# Side-chain edits in a minibinder against a bacterial peptidase M15A domain protein

The target is a bacterial Peptidase M15A C-terminal domain-containing protein.

Target sequence: MNILKFCALVITLRAKWPFSVTSWGRTVKHNKDVGGVEGSDHLMWLGMDVILEPMEKNLDFEKDAGKIGLTALFENDHYHLQINRI

Starting binder sequence: NLRILQALLQDAREIRQTIRELKQTLRFLYRLRAAARKKAKSPPGKSFLRRVKRLISILENGLVRDKSWLAEDEADIAVARIRVAIEEANH

In silico complex, binder last:
């Protein structure tokens, strides 16, 4: 349910802010040495990278994301959206 | 050796759960795409349809990758189970 919820929130935000999605899913590396065997990498889908037009810091966008339960982090050449903690 | 097997089983469980959620999210997006196609006469409607299609493409590709990683875990689990069985037989 968490991925569906995140997807629905992103779609809601896009209704006002028609951003472009540049990536979705982040590879999670399992950096552990348990007898020389590591778990598989896998994608974590509760965050995505988007591009606004124009791509600049936008406090209104950050505020609107926060109202619906997303955090928007400005990373210069894109925004990172993630589900709010707790 | 048993520790290794347990770590692999847990990793595989997490990937299986992710795959279930991806499939559920894709089913939602396929319905949304169908609805969006009926309303894609205007530029805003066509833009929305393009964006839904983009999300579907990303998730379909991600599903393929996660299934591949699960298959790797299942192969490693099979090996790990054999190693545990050998240890138990030597006990």
């Amino acid at each position: 349910m968490n991925i569906l919820k995140f997807c629905a929130l992103v779609i809601t935000l896009r209704a006002k802010w028609p951003f472009s999605v540049t990536s979705w899913g982040r590879t999670v590396k399992h950096n552990k040495d348990v007898g020389g065997v590591e778990g598989s990498d896998h994608l974590m889908w509760l965050g995505m990278d988007v591009i606004l037009e124009p791509m600049e810091k936008n406090l209104d966008f950050e505020k609107d994301a926060g109202k619906i339960g997303l955090t928007a982090l400005f990373e210069n050449d894109h925004y990172h959206l993630q589900i709010n903690r707790i | 050796n048993l520790r290794i097997l347990q770590a692999l089983l847990q990793d595989a469980r997490e990937i299986r759960q992710t795959i279930r959620e991806l499939k559920q999210t894709l089913r939602f997006l396929y319905r949304l795409r169908a609805a969006a196609r009926k309303k894609a006469k205007s530029p805003p409607g066509k833009s929305f349809l393009r964006r839904v299609k983009r999300l579907i493409s990303i998730l379909e590709n991600g599903l393929v990758r996660d299934k591949s990683w699960l298959a790797e875990d299942e192969a490693d689990i099979a090996v790990a189970r054999i190693r545990v069985a050998i240890e138990e037989a030597n006990h």

Every structure and every judgement of binding reported here comes from computation, not experiment.

## The two binder helices facing the target

The first variant, with aspartate in place of the binder's Thr25, scores far below the starting design, which serves as the baseline. Thr25, in helix 1, lies against target Ile3, Leu4 and Cys7 and hydrogen-bonds to the Leu4 backbone. With aspartate, no reliable complex is predicted, probably because a charge is costly to bury among these nonpolar side chains.

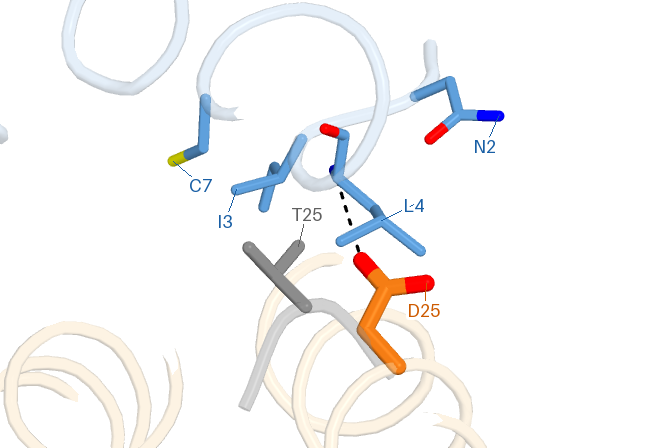
Aspartate (orange, new) in place of binder Thr25 (gray, old), with target Asn2, Ile3, Leu4 and Cys7 in blue. Throughout, dashed lines are the polar contacts of just the one model drawn; a bond that most other predictions lack is treated as absent in the text.

Leucine in place of Thr18, together with tyrosine in place of Glu21, also puts the binder far below the baseline. Thr18 only grazes target Ile3 and Trp45, whereas Glu21 hydrogen-bonds to the backbone of target Asn2 and Ile3. The variant cannot be placed with confidence. Losing those bonds is a plausible cause, although the edits are not separated.

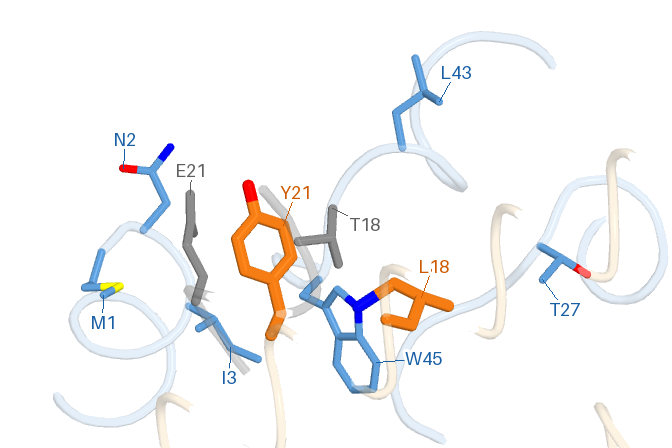
Leucine and tyrosine in place of binder Thr18 and Glu21, near target Asn2, Ile3 and Trp45.

In binder helix 2, methionine in place of Ile58 with proline in place of Asp66 scores far below the baseline. Ile58 rests on target Trp24 and Trp45, while Asp66 hardly reaches His42 and Trp45. The binding mode becomes uncertain: proline may disrupt the helix, methionine may fit the tryptophans poorly, or both.

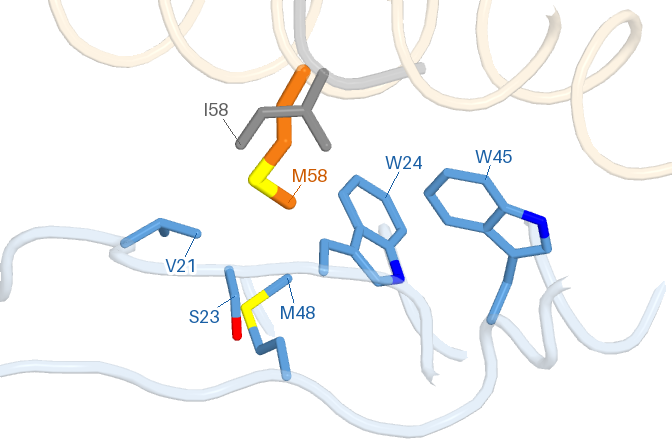
Methionine in place of binder Ile58, laid onto the baseline pose beside target Val21, Trp24, Trp45 and Met48.

With phenylalanine in place of Glu72, the binder scores below the baseline. Neither side chain makes steady contact with the target. A distant contact between binder Ile4 and target Val34 disappears, but nothing local explains the decline.

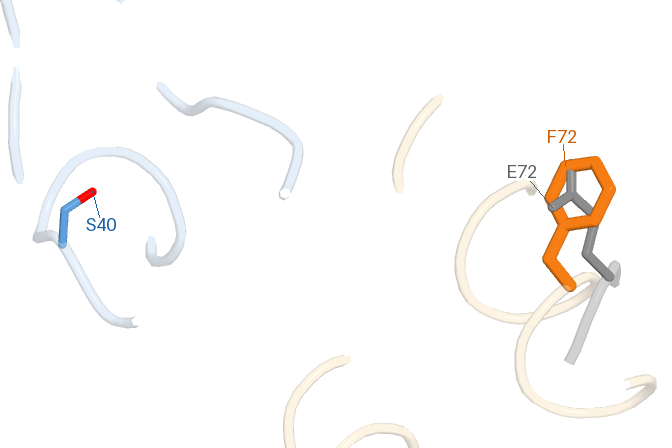
Phenylalanine in place of binder Glu72, with target Ser40.

Leucine in place of the binder's Phe28 scores far below the baseline. The aromatic ring spans Leu4 and Ile11 on a target helix, and without it no dependable complex emerges. Since leucine is also hydrophobic, the ring's size or shape appears to matter.

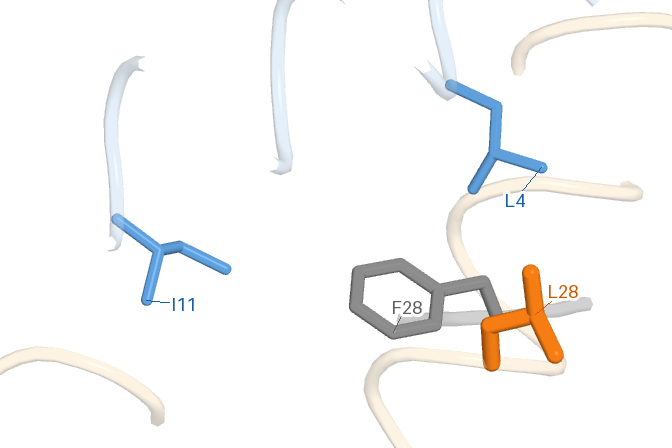
Leucine in place of binder Phe28, beside target Leu4 and Ile11.

A variant with serine in place of Ala7 and glutamate in place of Gly62 falls far below the baseline. Binder Ala7 has no steady partner, and Gly62 just brushes target Trp45. The variant finds no convincing placement, perhaps because a charged side chain crowds that tryptophan, though the serine may also contribute.

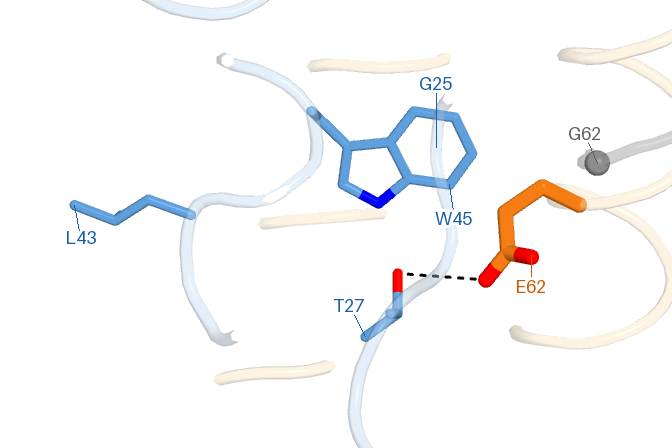
Glutamate in place of binder Gly62, near target Gly25, Thr27, Leu43 and Trp45.

Pairing isoleucine in place of Leu22 with alanine in place of Leu55 leaves the binder far below the baseline. Leu22 touches target Ile3 and Trp45, and Leu55 covers target Ile11 and Trp24. The modelled complex is no longer reliable. Alanine could leave a hydrophobic cavity, but this pair alone cannot assign the loss.

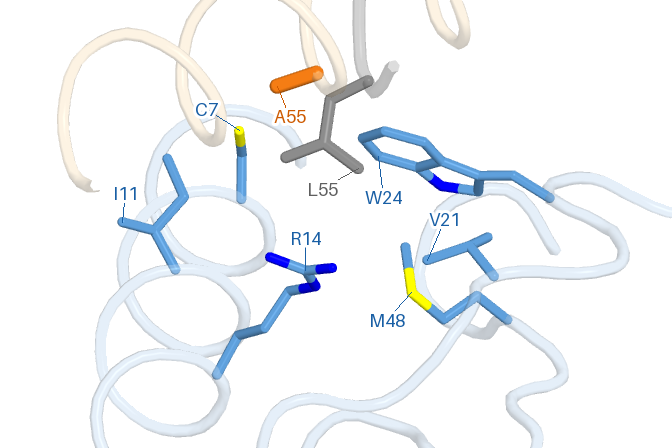
Alanine in place of binder Leu55, among target Cys7, Ile11, Val21 and Trp24.

## The target's amino terminus and the region around His30 and His42

Glycine in place of Ala7 and tyrosine in place of Gln24 together score about level with the baseline, and neither is kept. Binder position 7 still lacks a steady contact, while position 24 trades target Leu4 for Met1. Binder Ile4 and Ile58 lose touch with target Val34 and Trp45, respectively, at no evident net cost.

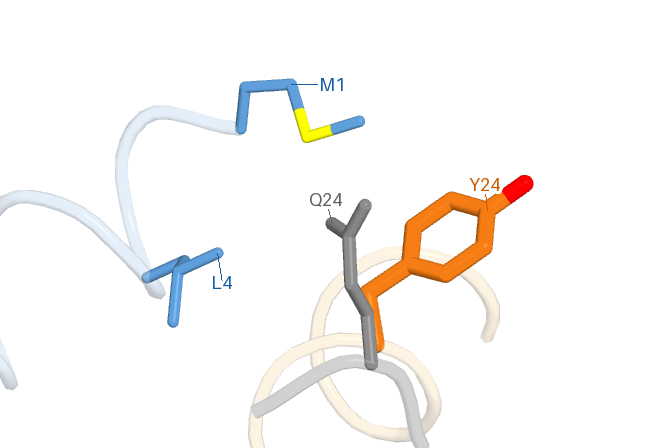
Tyrosine in place of binder Gln24, with target Met1 and Leu4.

The variant carrying isoleucine in place of Leu22 and phenylalanine in place of Trp69 scores above the baseline, and both edits are carried forward. Ile22 keeps the contact with target Trp45 but gives up Ile3. The smaller ring at 69 moves from target Asp41 and His42 to Thr27 and His30. Binder Arg65 gains a salt bridge to target Asp41 and a hydrogen bond to the Gly25 backbone, while binder Arg51 meets target Ser20.

A better fit against the target's loops may underlie the gain, but neither edit can be credited alone. Because Ile22 is tolerated here, Ala55 becomes the likelier cause of the earlier paired loss.

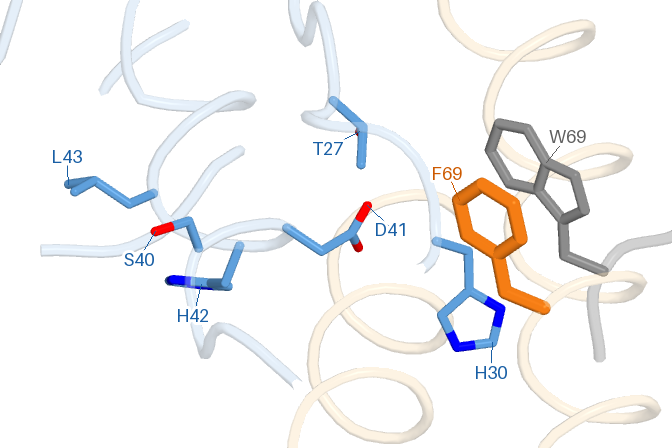
Phenylalanine in place of binder Trp69, near target Thr27, His30, Asp41 and His42.

Against this new baseline, arginine in place of the binder's Gln6 scores much the same and is not retained. Neither residue steadily engages the target, and a hydrogen bond between binder Arg51 and target Ser20 is lost with little apparent effect.

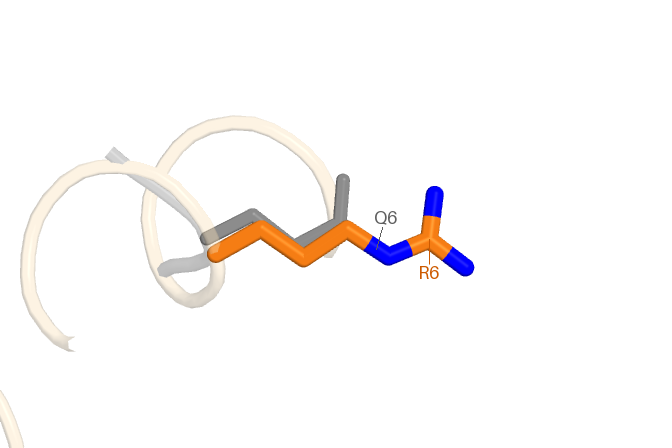
Arginine in place of binder Gln6, with no target residue close enough to be drawn.

Lysine in place of the binder's Glu21 scores far below the baseline. Here Glu21 lies against target Asn2, Ile3 and His42, hydrogen-bonding to His42 and the Ile3 backbone. A carboxylate suits the exposed backbone NH groups at the start of a helix. Lysine reverses the charge and cannot accept such bonds, which may explain why no trustworthy complex is predicted.

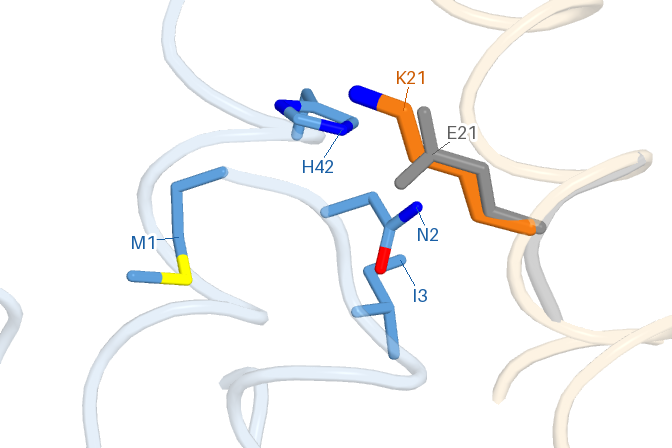
Lysine in place of binder Glu21, laid onto the baseline pose beside target Met1, Asn2, Ile3 and His42.

With alanine in place of Leu8 and asparagine in place of Glu21, the binder again scores far below the baseline. Position 8 loses a marginal contact with target Val34. Asn21 still touches target Ile3, but bonds to the Met1 backbone and no longer reaches His42. Binder Thr18, Arg51 and Arg65 also shed contacts. Although Ala8 may contribute, all the replacements at 21 are consistent with a need for glutamate's reach and charge.

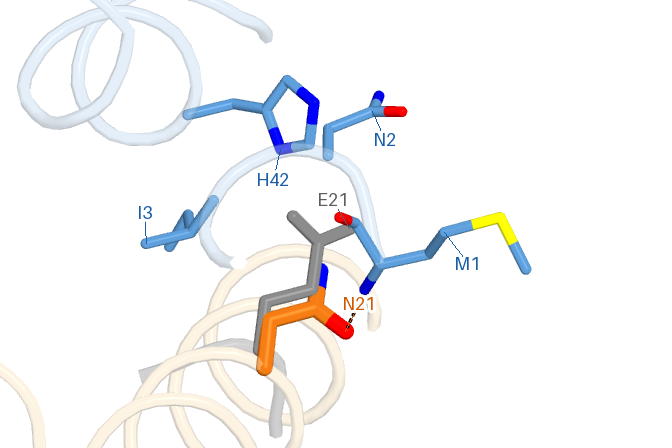
Asparagine in place of binder Glu21, with target Met1, Asn2, Ile3 and His42.

Valine in place of Leu32 combined with asparagine in place of Glu72 scores far below the baseline. Binder Leu32 lightly touches target Ile11, and Glu72 now has a hydrogen bond to target His30 and a salt bridge to target Lys32. Neither shorter replacement keeps a steady contact. Despite some gains elsewhere, binder Glu21 separates from target His42, and Arg65 loses its salt bridge. Weaker polar pairing is a reasonable explanation, but valine's share is unknown.

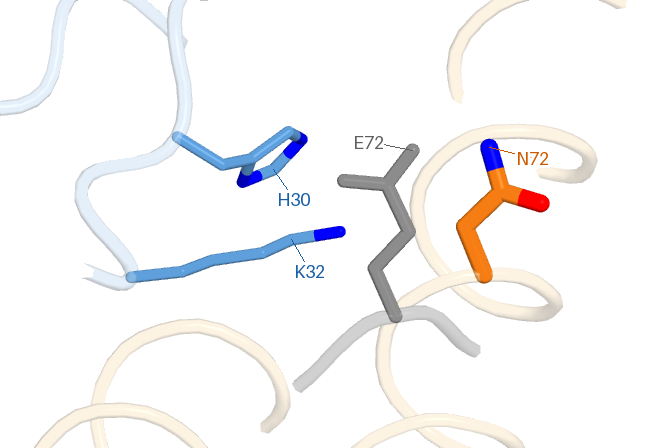
Asparagine in place of binder Glu72, near target His30 and Lys32.

## The hydrophobic face and its borders

Tryptophan in place of both Ser47 and Phe48 scores on a par with the baseline, which is retained. Binder position 47 exchanges a hydrogen bond to target Arg14 for packing against Pro18, and Trp48 meets target Ile11 more fully. The added bulk brings no clear net benefit.

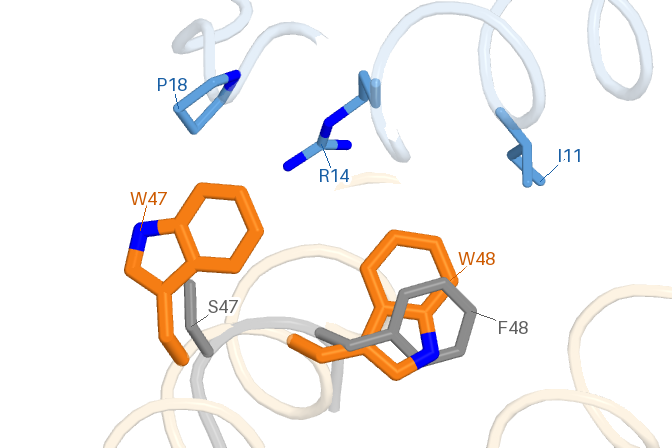
Tryptophans in place of binder Ser47 and Phe48, beside target Ile11, Arg14 and Pro18.

Methionine in place of Phe28 and valine in place of Ile58 together take the binder far below the baseline. Met28 keeps target Leu4 and adds Cys7, whereas Val58 keeps target Trp24 but loses Trp45. Binder Asp66 gains a hydrogen bond to that tryptophan, and binder Arg51 loses its packing with target Ser20. Either edit could be responsible; with the earlier variants, the result suggests that both positions are sensitive to shape.

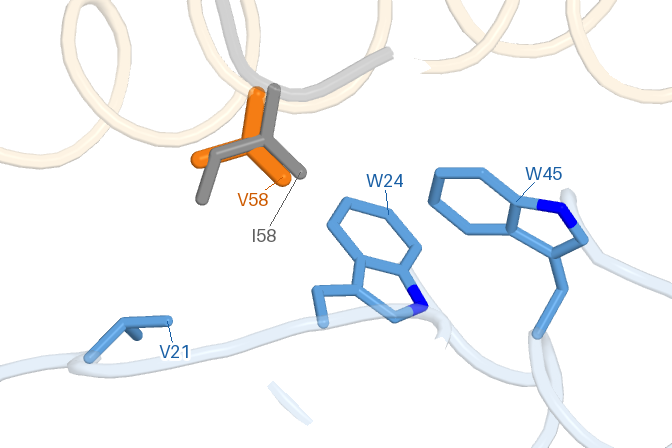
Valine in place of binder Ile58, with target Val21, Trp24 and Trp45.

Phenylalanine in place of the binder's Glu14 scores below the baseline. The ring retains target His42 and adds Met44, but the binder shifts. New contacts form, including binder Ile15 with target His42, while binder Thr18 and Glu21 lose that histidine. The extra packing seems to displace a more favorable arrangement.

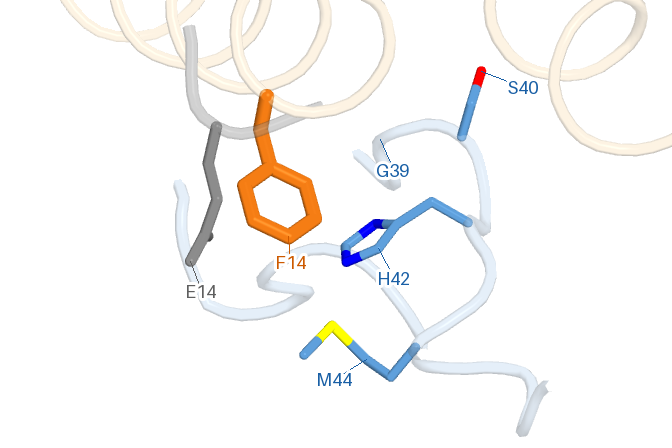
Phenylalanine in place of binder Glu14, near target Gly39, Ser40, His42 and Met44.

With phenylalanine in place of Arg51, the binder scores above the baseline, and the edit is kept. Arg51 hydrogen-bonds to target Ser20 and the Phe19 backbone, but holds its positive charge close to target Arg14. Phe51 instead nestles among target Ile11, Arg14, Phe19 and Val21, and binder Phe48 settles against Ile11. Relief of charge repulsion and added nonpolar packing probably outweigh the lost hydrogen bonds.

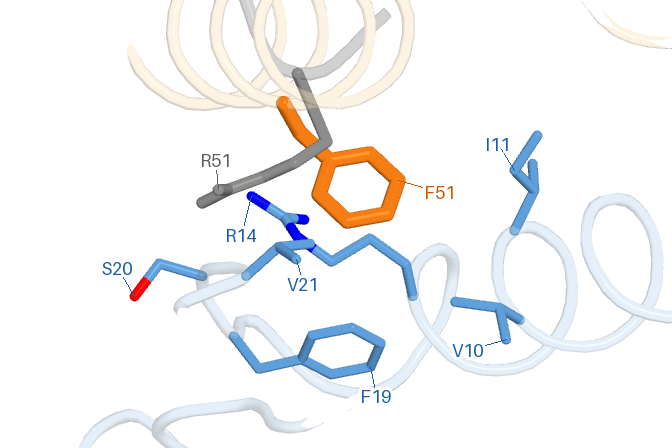
Phenylalanine in place of binder Arg51, among target Ile11, Arg14, Phe19, Ser20 and Val21.

## The interface as a whole

The best design carries Ile22, Phe51 and Phe69. It scores far above the starting design, and its interface is predicted with confidence.

Final binder sequence: NLRILQALLQDAREIRQTIREIKQTLRFLYRLRAAARKKAKSPPGKSFLRFVKRLISILENGLVRDKSFLAEDEADIAVARIRVAIEEANH

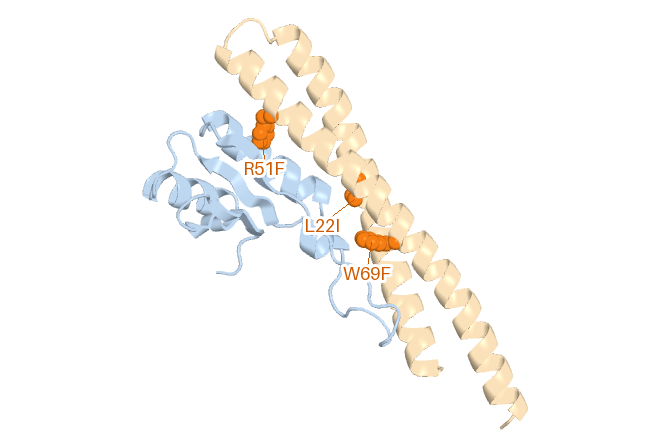
The final complex, with the target pale blue, the binder pale orange and the edited side chains Ile22, Phe51 and Phe69 as orange spheres.

The predictions favor a closely fitted hydrophobic core. Binder Thr25, Phe28 and Leu29 follow the target helix from Ile3 to Ile11, while binder Ile22, Leu55, Ile58 and Leu59 cover the surface of target Trp24 and Trp45 with branched aliphatic side chains. Phenylalanine is preferred to arginine at binder position 51, beside target Arg14. At 69, phenylalanine against the target's Thr27 loop is favored, at least in combination with Ile22.

Among the binder's polar residues, glutamate at 21 has the strongest support, bonding to the backbone at the target's amino terminus. Glu72 also seems worth keeping, although its contacts vary between models. The predictions argue against a negative charge at 25, a positive charge at 21, an aliphatic replacement for Phe28 and a bulky ring at 14. More tentatively, because they appear only in paired edits, alanine at 55, a reshaped side chain at 58, glutamate at 62 and proline at 66 are also best avoided.